How does a binder grip a surface where an exposed phenylalanine sits among aspartates, lysines and small polar side chains? It has to cover the greasy ring without stranding the nearby charges away from water. That is the problem posed by this mostly helical site on a CARD domain-containing protein from Pseudocrenilabrinae.

The target sequence: ALSEKPKKKENKQKAKKKGQKHFVDEHRSKLIQRVSNIAPILDDLLQKDFIDEEVYADIRAHKTPQEKMRNLLSHIVKDGDTSKEAFYQVLRKHQKMLIENLIQNSTK

The starting binder, a nanobody: EVQLVESGGGLVQPGRSLTLSCAASGFTSRIKMMGWYRQAPGKQRELVAAIIREYPIAADSVKGRFTISRDNAKNSIYLQMNSLRPEDTALYYCAAGLRNSSGDYWGQGTQVTVSS

Structure prediction before any mutation:
């Protein structure tokens, strides 16, 4: 098995924790289903330069909140754990009750 | 490719202060976020504080005690940790997220131990 091109997993400048999923990955389907007001989240992400104008416009072109969130998550997940963490903090700001509910139901 | 070097960890008494530093080198122009994460034994890695461009964020557990800052000229971030508690004991990692990159860069970590 050849894994050297992406660096032998867990190279010294990248640390990957085994067996743990980021909150965003763990709750993907619930985020898609339950977040209905996407606009303030998108505006915040654009203002912080977390997404660019092209991504912002692409997401806004979808008709339903579910498709908007699905597309947004696709972009976020592709960019790695730091991207997921920044997005999570924006979610906590704009969707505090939902996020706290998801955390409680996960029991750690 | 980006390289991150942390420093400043150590053993300190509860209530005292410590400053962590992280210097970035390599292709740093594409860094859009730098931050500090920590992991205690048996626990999940968690965000402590980060800067997205000029906008700082911090975990609720450290707000008011920890302050993140950035020196753009040195491509460095700092974490000022005041009023340290035993529960702040952890391995602290510097991390960087790059624009349009499929992965994050991480330092090797610096140990912070808060104990009598």
């Amino acid at each position: 098995a050849l894994s050297e091109k992406p660096k032998k997993k867990e190279n010294k400048q990248k640390a990957k924790k085994k067996g743990q999923k980021h909150f965003v990955d763990e709750h993907r389907s619930k985020l898609i289903q339950r977040v209905s007001n996407i606009a303030p989240i998108l505006d915040d992400l654009l203002q912080k330069d977390f997404i660019d104008e092209e991504v912002y416009a692409d997401i806004r072109a979808h008709k339903t909140p579910q498709e908007k969130m699905r597309n947004l998550l696709s972009h976020i997940v592709k960019d790695g754990d730091t991207s997921k963490e920044a997005f999570y903090q924006v979610l906590r700001k704009h969707q505090k009750m939902l996020i706290e509910n998801l955390i409680q139901n996960s029991t750690k | 490719e980006v390289q991150l070097v942390e420093s400043g960890g150590g053993l300190v008494q509860p209530g005292r202060s410590l400053t962590l530093s992280c210097a970035a080198s390599g292709f740093t122009s594409r860094i859009k976020m730098m931050g500090w994460y920590r992991q205690a034994p048996g626990k999940q890695r968690e965000l402590v504080a980060a800067i997205i461009r000029e906008y700082p964020i911090a975990a609720d557990s450290v707000k008011g005690r920890f302050t993140i800052s950035r020196d753009n000229a040195k491509n460095s971030i700092y974490l000022q940790m005041n009023s340290l508690r035993p529960e702040d004991t952890a391995l602290y990692y510097c991390a960087a997220g790059l624009r349009n990159s499929s992965g994050d860069y991480w330092g090797q970590g610096t140990q912070v131990t808060v104990s009598s």

All structures and outcomes here come from computation, and none has been measured. Numbering runs sequentially along each chain, with no antibody scheme. Each mutant is made from the best nanobody so far, called the parent, and compared with it.

What happens with aspartate in place of Tyr55, in the CDR2 loop, and asparagine in place of Asp104, in CDR3? The mutant ranks worse than the starting design. It trades a ring for an acid and neutralizes another acid, but neither design is placed reliably on the target, so contacts cannot explain the result.

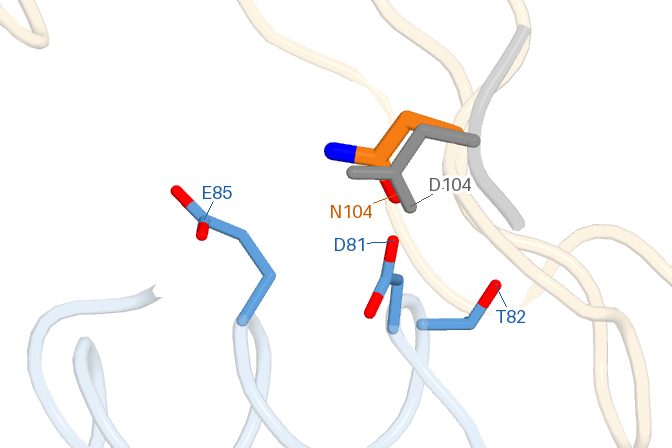
Asparagine in place of Asp104, with the binders overlaid near target Asp81, Thr82 and Glu85 (old side chain gray, new orange, target blue). Only one of the repeated predictions is pictured each time, with dashes for its possible hydrogen bonds; some don't hold up in repeat predictions, and the text doesn't count them.

What if asparagine in place of Asp104 comes with threonine in place of Ile57, in CDR2? Predicted binding is again weaker. The shared change casts suspicion on Asn104, though it is never tested alone and the binding geometry remains uncertain.

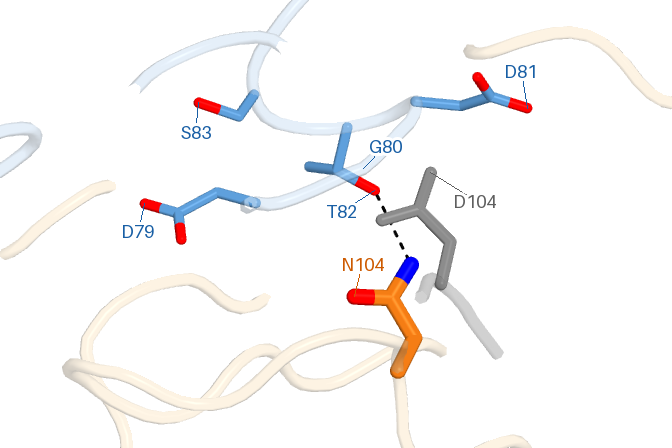
Asparagine in place of Asp104, beside target residues Asp79 through Ser83.

How does CDR2 fare with glycine in place of Arg53 and tyrosine in place of Ala58? This mutant ranks better and becomes the parent, now with a well-defined position on the target. Gly53 makes no lasting contact, and Tyr58 only grazes target Gln89. Removing a bulky cation or freeing the backbone may help the loop settle, but these sparse contacts single out neither change.

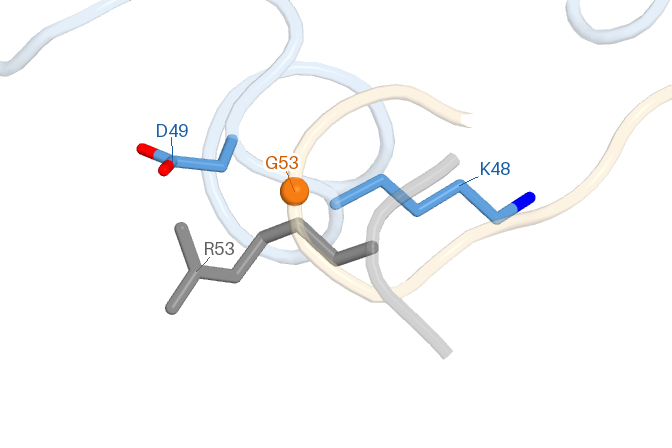
Glycine in place of Arg53, with target Lys48 and Asp49.

What follows from proline in place of Ile52, in CDR2, and glycine in place of Asp104? The pair is expected to hurt greatly. In the parent, Ile52 rests against target Phe50 and Asp104 hydrogen-bonds to target Thr82, whereas the mutant has no dependable placement. Both side chains are lost, and proline and glycine may also reshape their loops.

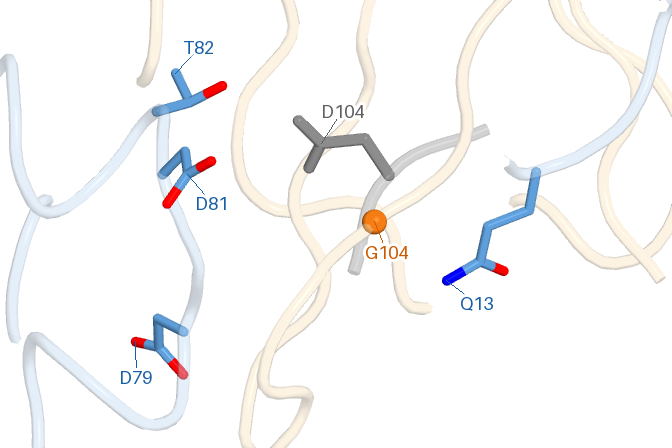
Glycine in place of Asp104, with target Asp79, Asp81 and Thr82.

Does asparagine in place of Lys32, in CDR1, with serine in place of Ala50, in CDR2, help or hurt? Predicted binding is far weaker, and the docking becomes uncertain. The parent's Lys32 lies against target Phe50, hydrogen-bonds to its backbone and forms a salt bridge with target Asp79, while Ala50 just brushes target Thr82. Asparagine lacks lysine's reach and charge, making it the likelier cause.

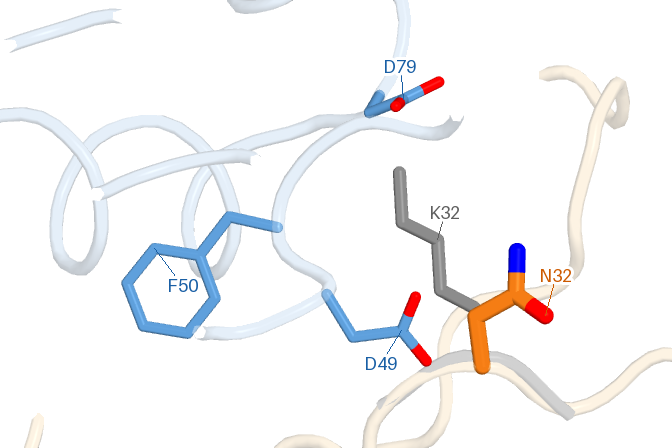
Asparagine in place of Lys32, overlaid on the parent's pose near target Asp49, Phe50 and Asp79.

What about alanine in place of Tyr55 and threonine in place of Ser102, in CDR3? The mutant ranks worse and cannot be placed with confidence. Tyr55 had covered target Lys48 and Phe50, while Ser102 had only skimmed target Lys78. A ring can lie along both a lysine's hydrocarbon stem and another ring, which a methyl group probably cannot match.

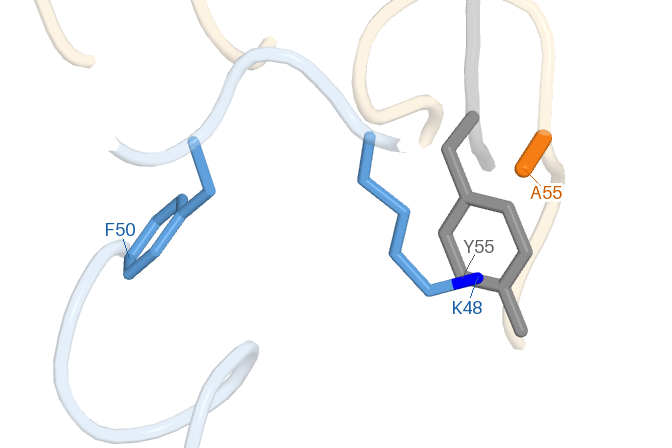
Alanine in place of Tyr55, with target Lys48 and Phe50.

Where does glycine in place of Tyr55, with threonine in place of Asp104, rank? Far worse than the parent, with no settled binding mode. Glycine has no side chain to lay on target Lys48 and Phe50, and threonine, although polar, may not reproduce aspartate's hydrogen bond to target Thr82.

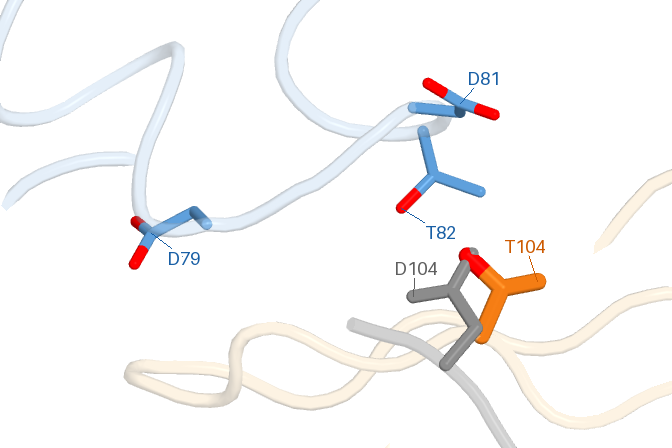
Threonine in place of Asp104, with target Asp79, Asp81 and Thr82.

And glutamine in place of Tyr55, with lysine in place of Asp104? Predicted binding is much weaker, and the placement is again unreliable. Lysine might seem suited to the acids around target Thr82, but any attraction apparently fails to offset losing the tyrosine ring and the hydrogen-bonding aspartate.

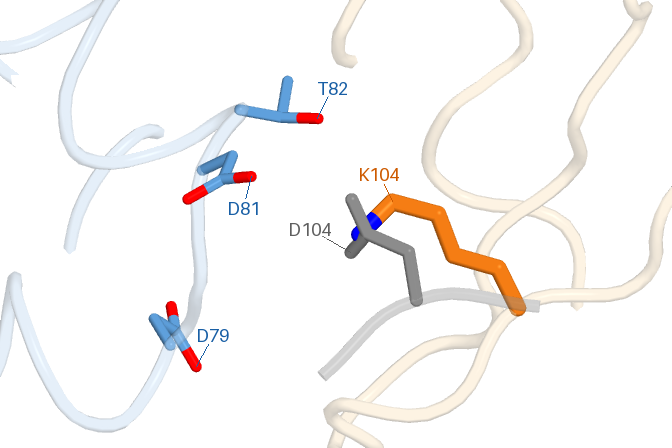
Lysine in place of Asp104, with target Asp79, Asp81 and Thr82.

How does CDR3 respond to glycine in place of Asn100 and leucine in place of Ser101? The mutant ranks far better, and both changes are carried forward. Asn100 had no stable contact and Ser101 only grazed target Lys78. Now Gly100 brushes target Asp79, while Leu101 nestles against target Phe50, Thr82 and Ser83 and hydrogen-bonds through its backbone to Asp79. Leucine plausibly supplies nonpolar cover, with glycine letting the loop turn to deliver it.

The nanobody also shifts. Its framework Leu47 meets target Asp81 and Thr82, its Met33 leaves Thr82, and its Lys32 loses the hydrogen bond to target Phe50. Its Asp60 gives up a salt bridge with target Arg92 and approaches the like charge of target Glu85, costs that the gains seem to outweigh.

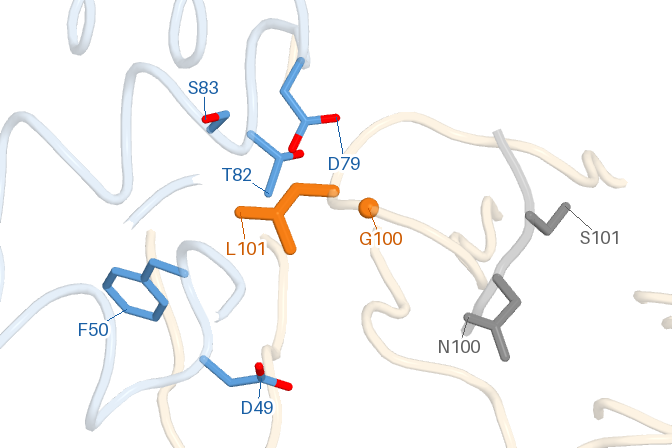
Leucine in place of Ser101 and glycine in place of Asn100, with the binders overlaid near target Phe50, Asp79, Thr82 and Ser83.

What comes of phenylalanine in place of both Tyr55 and Leu101? Together they are expected to hurt considerably. Phe55 retains the contacts with target Lys48 and Phe50. Phe101 touches the same residues as leucine but loses the backbone hydrogen bond to target Asp79, suggesting that the larger ring displaces the loop. In the shifted pose, binder Leu47 leaves target Asp81, and new bonds from binder Tyr58 and Asp60 to target Gln89 and Arg92, respectively, do not compensate.

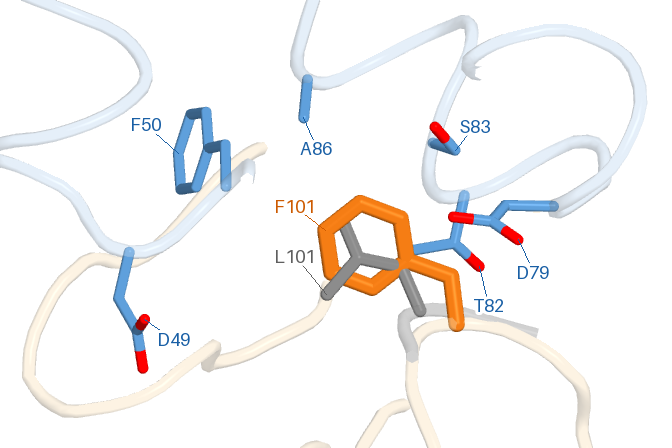
Phenylalanine in place of Leu101, with target Phe50, Asp79, Thr82 and Ser83.

What is the effect of arginine in place of Gly100 and histidine in place of Leu101? Predicted binding is far weaker. Arg100 finds no steady partner, and His101 merely brushes target Asp79, abandoning leucine's patch, perhaps because it is too polar. The nanobody slips, restoring the earlier contacts of its Met33 and Asp60 while its Leu47 leaves target Asp81 and Thr82.

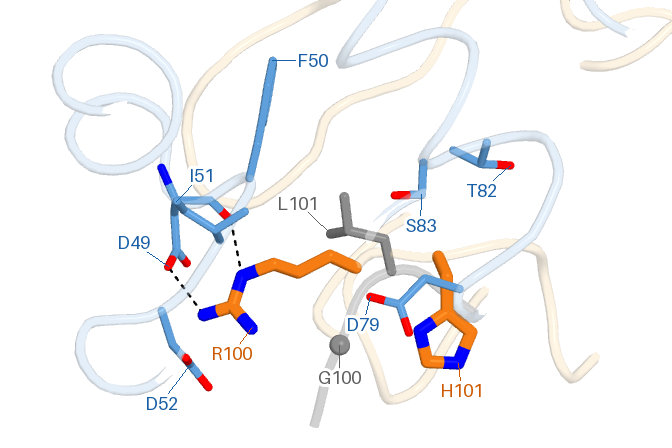
Histidine in place of Leu101 and arginine in place of Gly100, with target Phe50, Asp79, Thr82 and Ser83.

Suppose arginine in place of Gly100 comes instead with glutamate in place of Tyr55: what then? The mutant ranks far worse and has no clear placement, even with Leu101 intact. Glutamate could in principle pair with target Lys48, but it is a poor cover for target Phe50. Arginine may also restrict the turn beside target Asp79.

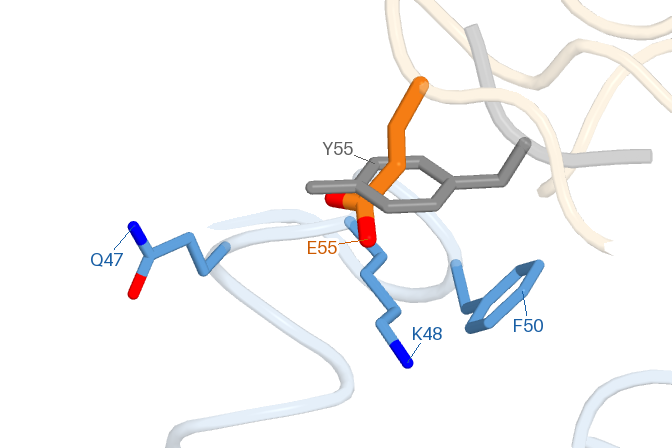
Glutamate in place of Tyr55, with target Gln47, Lys48 and Phe50.

How do isoleucine in place of Gly100 and phenylalanine in place of Leu101 compare with the parent? They rank far worse, and the docking is uncertain. Both are hydrophobic, so the fit of glycine and leucine around target Asp79 and Phe50 seems to depend on size and shape as well as greasiness.

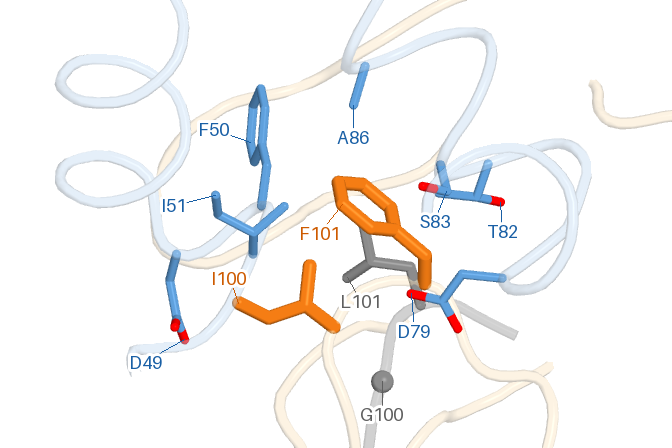
Phenylalanine in place of Leu101 and isoleucine in place of Gly100, overlaid on the parent's pose near target Phe50, Asp79 and Thr82.

What results from aspartate in place of Ile52 and asparagine in place of Leu101? Predicted binding is much weaker, with no trustworthy pose. In the parent, both side chains press against target Phe50 and Thr82. Their replacements are not much smaller but are polar, and probably costly to strip of water beside an aromatic ring.

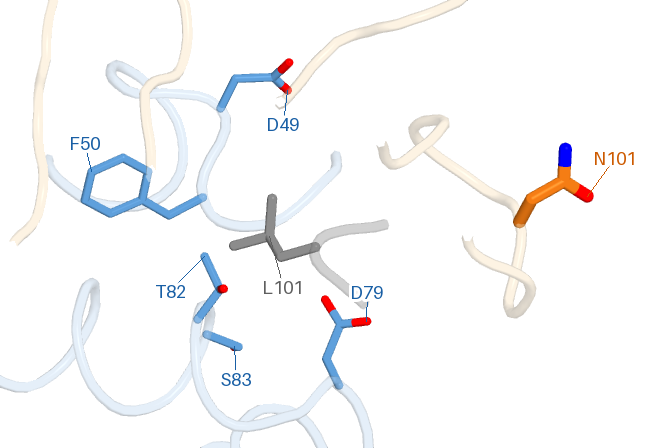
Asparagine in place of Leu101, overlaid on the parent's pose near target Phe50, Asp79, Thr82 and Ser83.

Is tyrosine in place of Lys32, with glutamine in place of Tyr58, expected to help or hurt? To hurt, by a wide margin. In this parent, Lys32 forms a salt bridge with target Asp49; Tyr32 still touches that residue and hydrogen-bonds to its backbone, but carries no charge. Gln58 exchanges light contacts with target Glu85 and Gln89 for a backbone hydrogen bond to Gln89. The pose shifts and binder Leu101 loses its bond to target Asp79, so the new bonds appear worth less than the old.

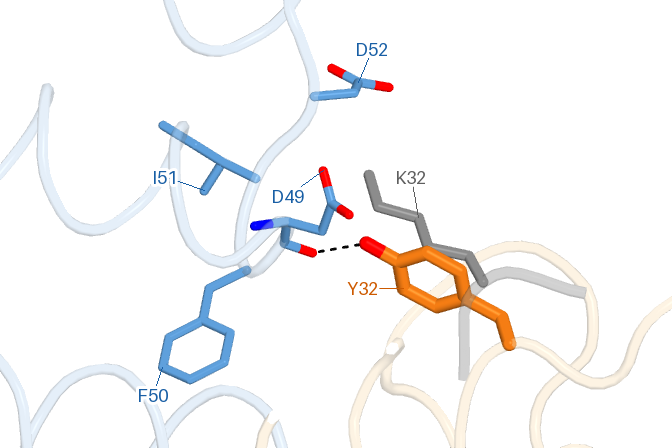
Tyrosine in place of Lys32, beside target residues Asp49 through Asp52.

What happens with glutamate in place of Pro56, in CDR2, and arginine in place of Leu101? The mutant ranks far worse. Proline's light touch on target Gln89 and all of leucine's contacts vanish, and neither newcomer engages the target consistently, presumably favoring water. As the nanobody moves, its Leu47 loses contact, and new interactions from its Lys32, Met33 and Tyr37 do not make up the difference.

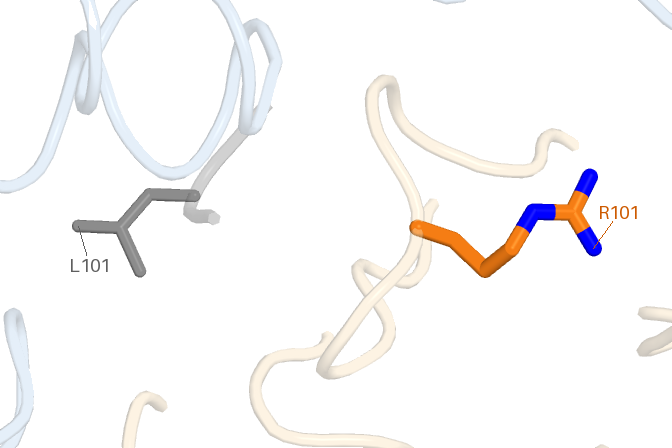
Arginine in place of Leu101, with the binders overlaid and no target residue near enough to draw.

Where do tryptophan in place of Ile52 and arginine in place of Ser102 leave the design? Predicted binding is far weaker, and the placement becomes doubtful. The parent's Ile52 fits against target Phe50 and Thr82, while Ser102 shares a backbone-to-backbone hydrogen bond with target Asp79. Tryptophan may be too large for that space, though this mutant alone cannot separate the changes.

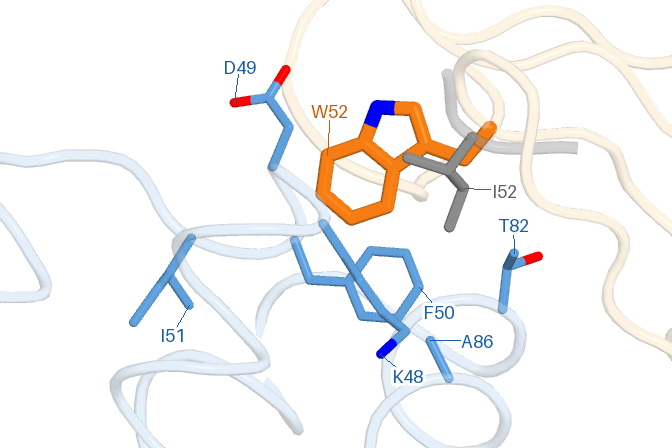
Tryptophan in place of Ile52, with target Phe50, Thr82 and Ala86.

What if arginine in place of Ser102 is paired with isoleucine in place of Leu98, also in CDR3? This mutant ranks better and becomes the parent. Arg102 keeps the backbone hydrogen bond and also lies against target Asp79, where a positive charge plausibly suits the acidic surroundings. Position 98 makes no steady contact either way, though it could affect loop shape. The result also points to tryptophan as the previous mutant's problem.

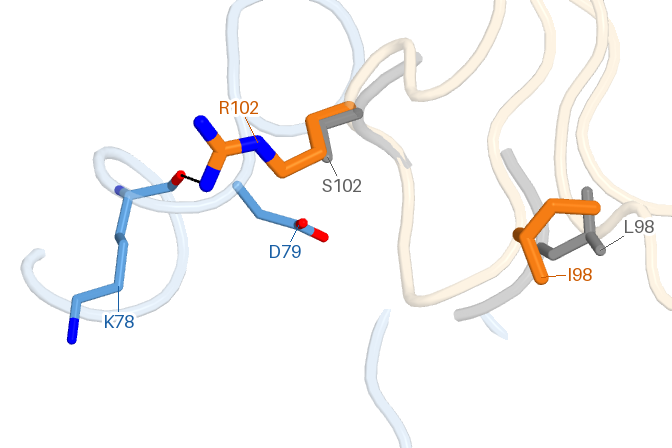
Arginine in place of Ser102 and isoleucine in place of Leu98, with target Lys78 and Asp79.

How does alanine in place of Ile52, with arginine in place of Tyr55, fare? It ranks far worse and docks differently. Ala52 touches target Asp49 and Phe50 but no longer Thr82, while Arg55 lies against target Gln47 and Lys48, having left Phe50. Thinner nonpolar cover around that ring is a likely reason.

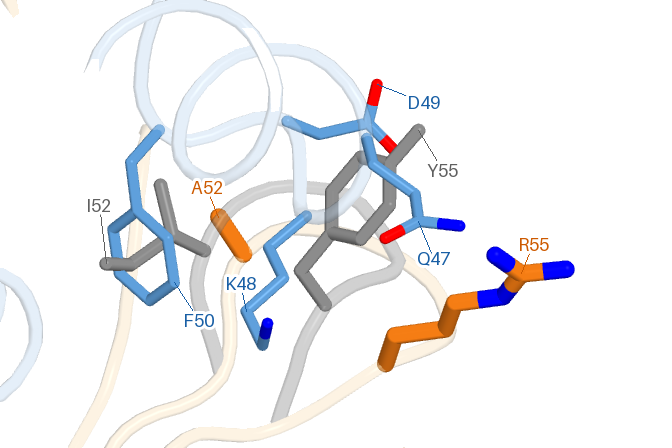
Alanine in place of Ile52 and arginine in place of Tyr55, with the binders overlaid near target residues Gln47 through Phe50.

The best design overall carries Gly53, Tyr58, Ile98, Gly100, Leu101 and Arg102. It ranks far better than the start, and its interface is modelled with confidence.

Its sequence: EVQLVESGGGLVQPGRSLTLSCAASGFTSRIKMMGWYRQAPGKQRELVAAIIGEYPIYADSVKGRFTISRDNAKNSIYLQMNSLRPEDTALYYCAAGIRGLRGDYWGQGTQVTVSS

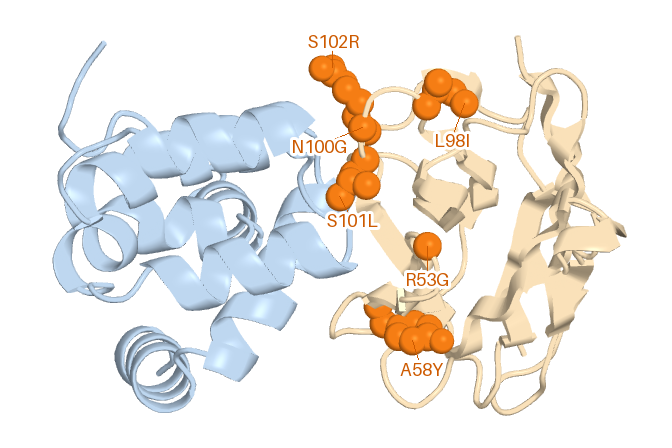
The whole final complex, with the target pale blue, the binder pale orange and side chains that differ from the start as orange spheres.

The predictions favor a binder that surrounds target Phe50 with well-fitted nonpolar side chains: isoleucines at 52 and 57, an aromatic ring at 55 that also reaches target Lys48, and leucine at 101. They favor a CDR3 with glycine at 100, arginine at 102 and backbone hydrogen bonds from 101 and 102 to target Asp79. The binder's framework holds target Thr82 through hydrogen bonds from Tyr37 and contact from Leu47. Binder Lys32 and Asp104 seem worth keeping, while binder Asp60 and Lys63 remain near like charges, target Glu85 and Arg92, with no alternatives tested.

Because the changes come in pairs, each preference is an inference. On that evidence, the predictions disfavor shrinking or enlarging Ile52, replacing the ring at 55 with a small or polar side chain, adding bulk at 100, and putting an aromatic, polar or charged residue at 101.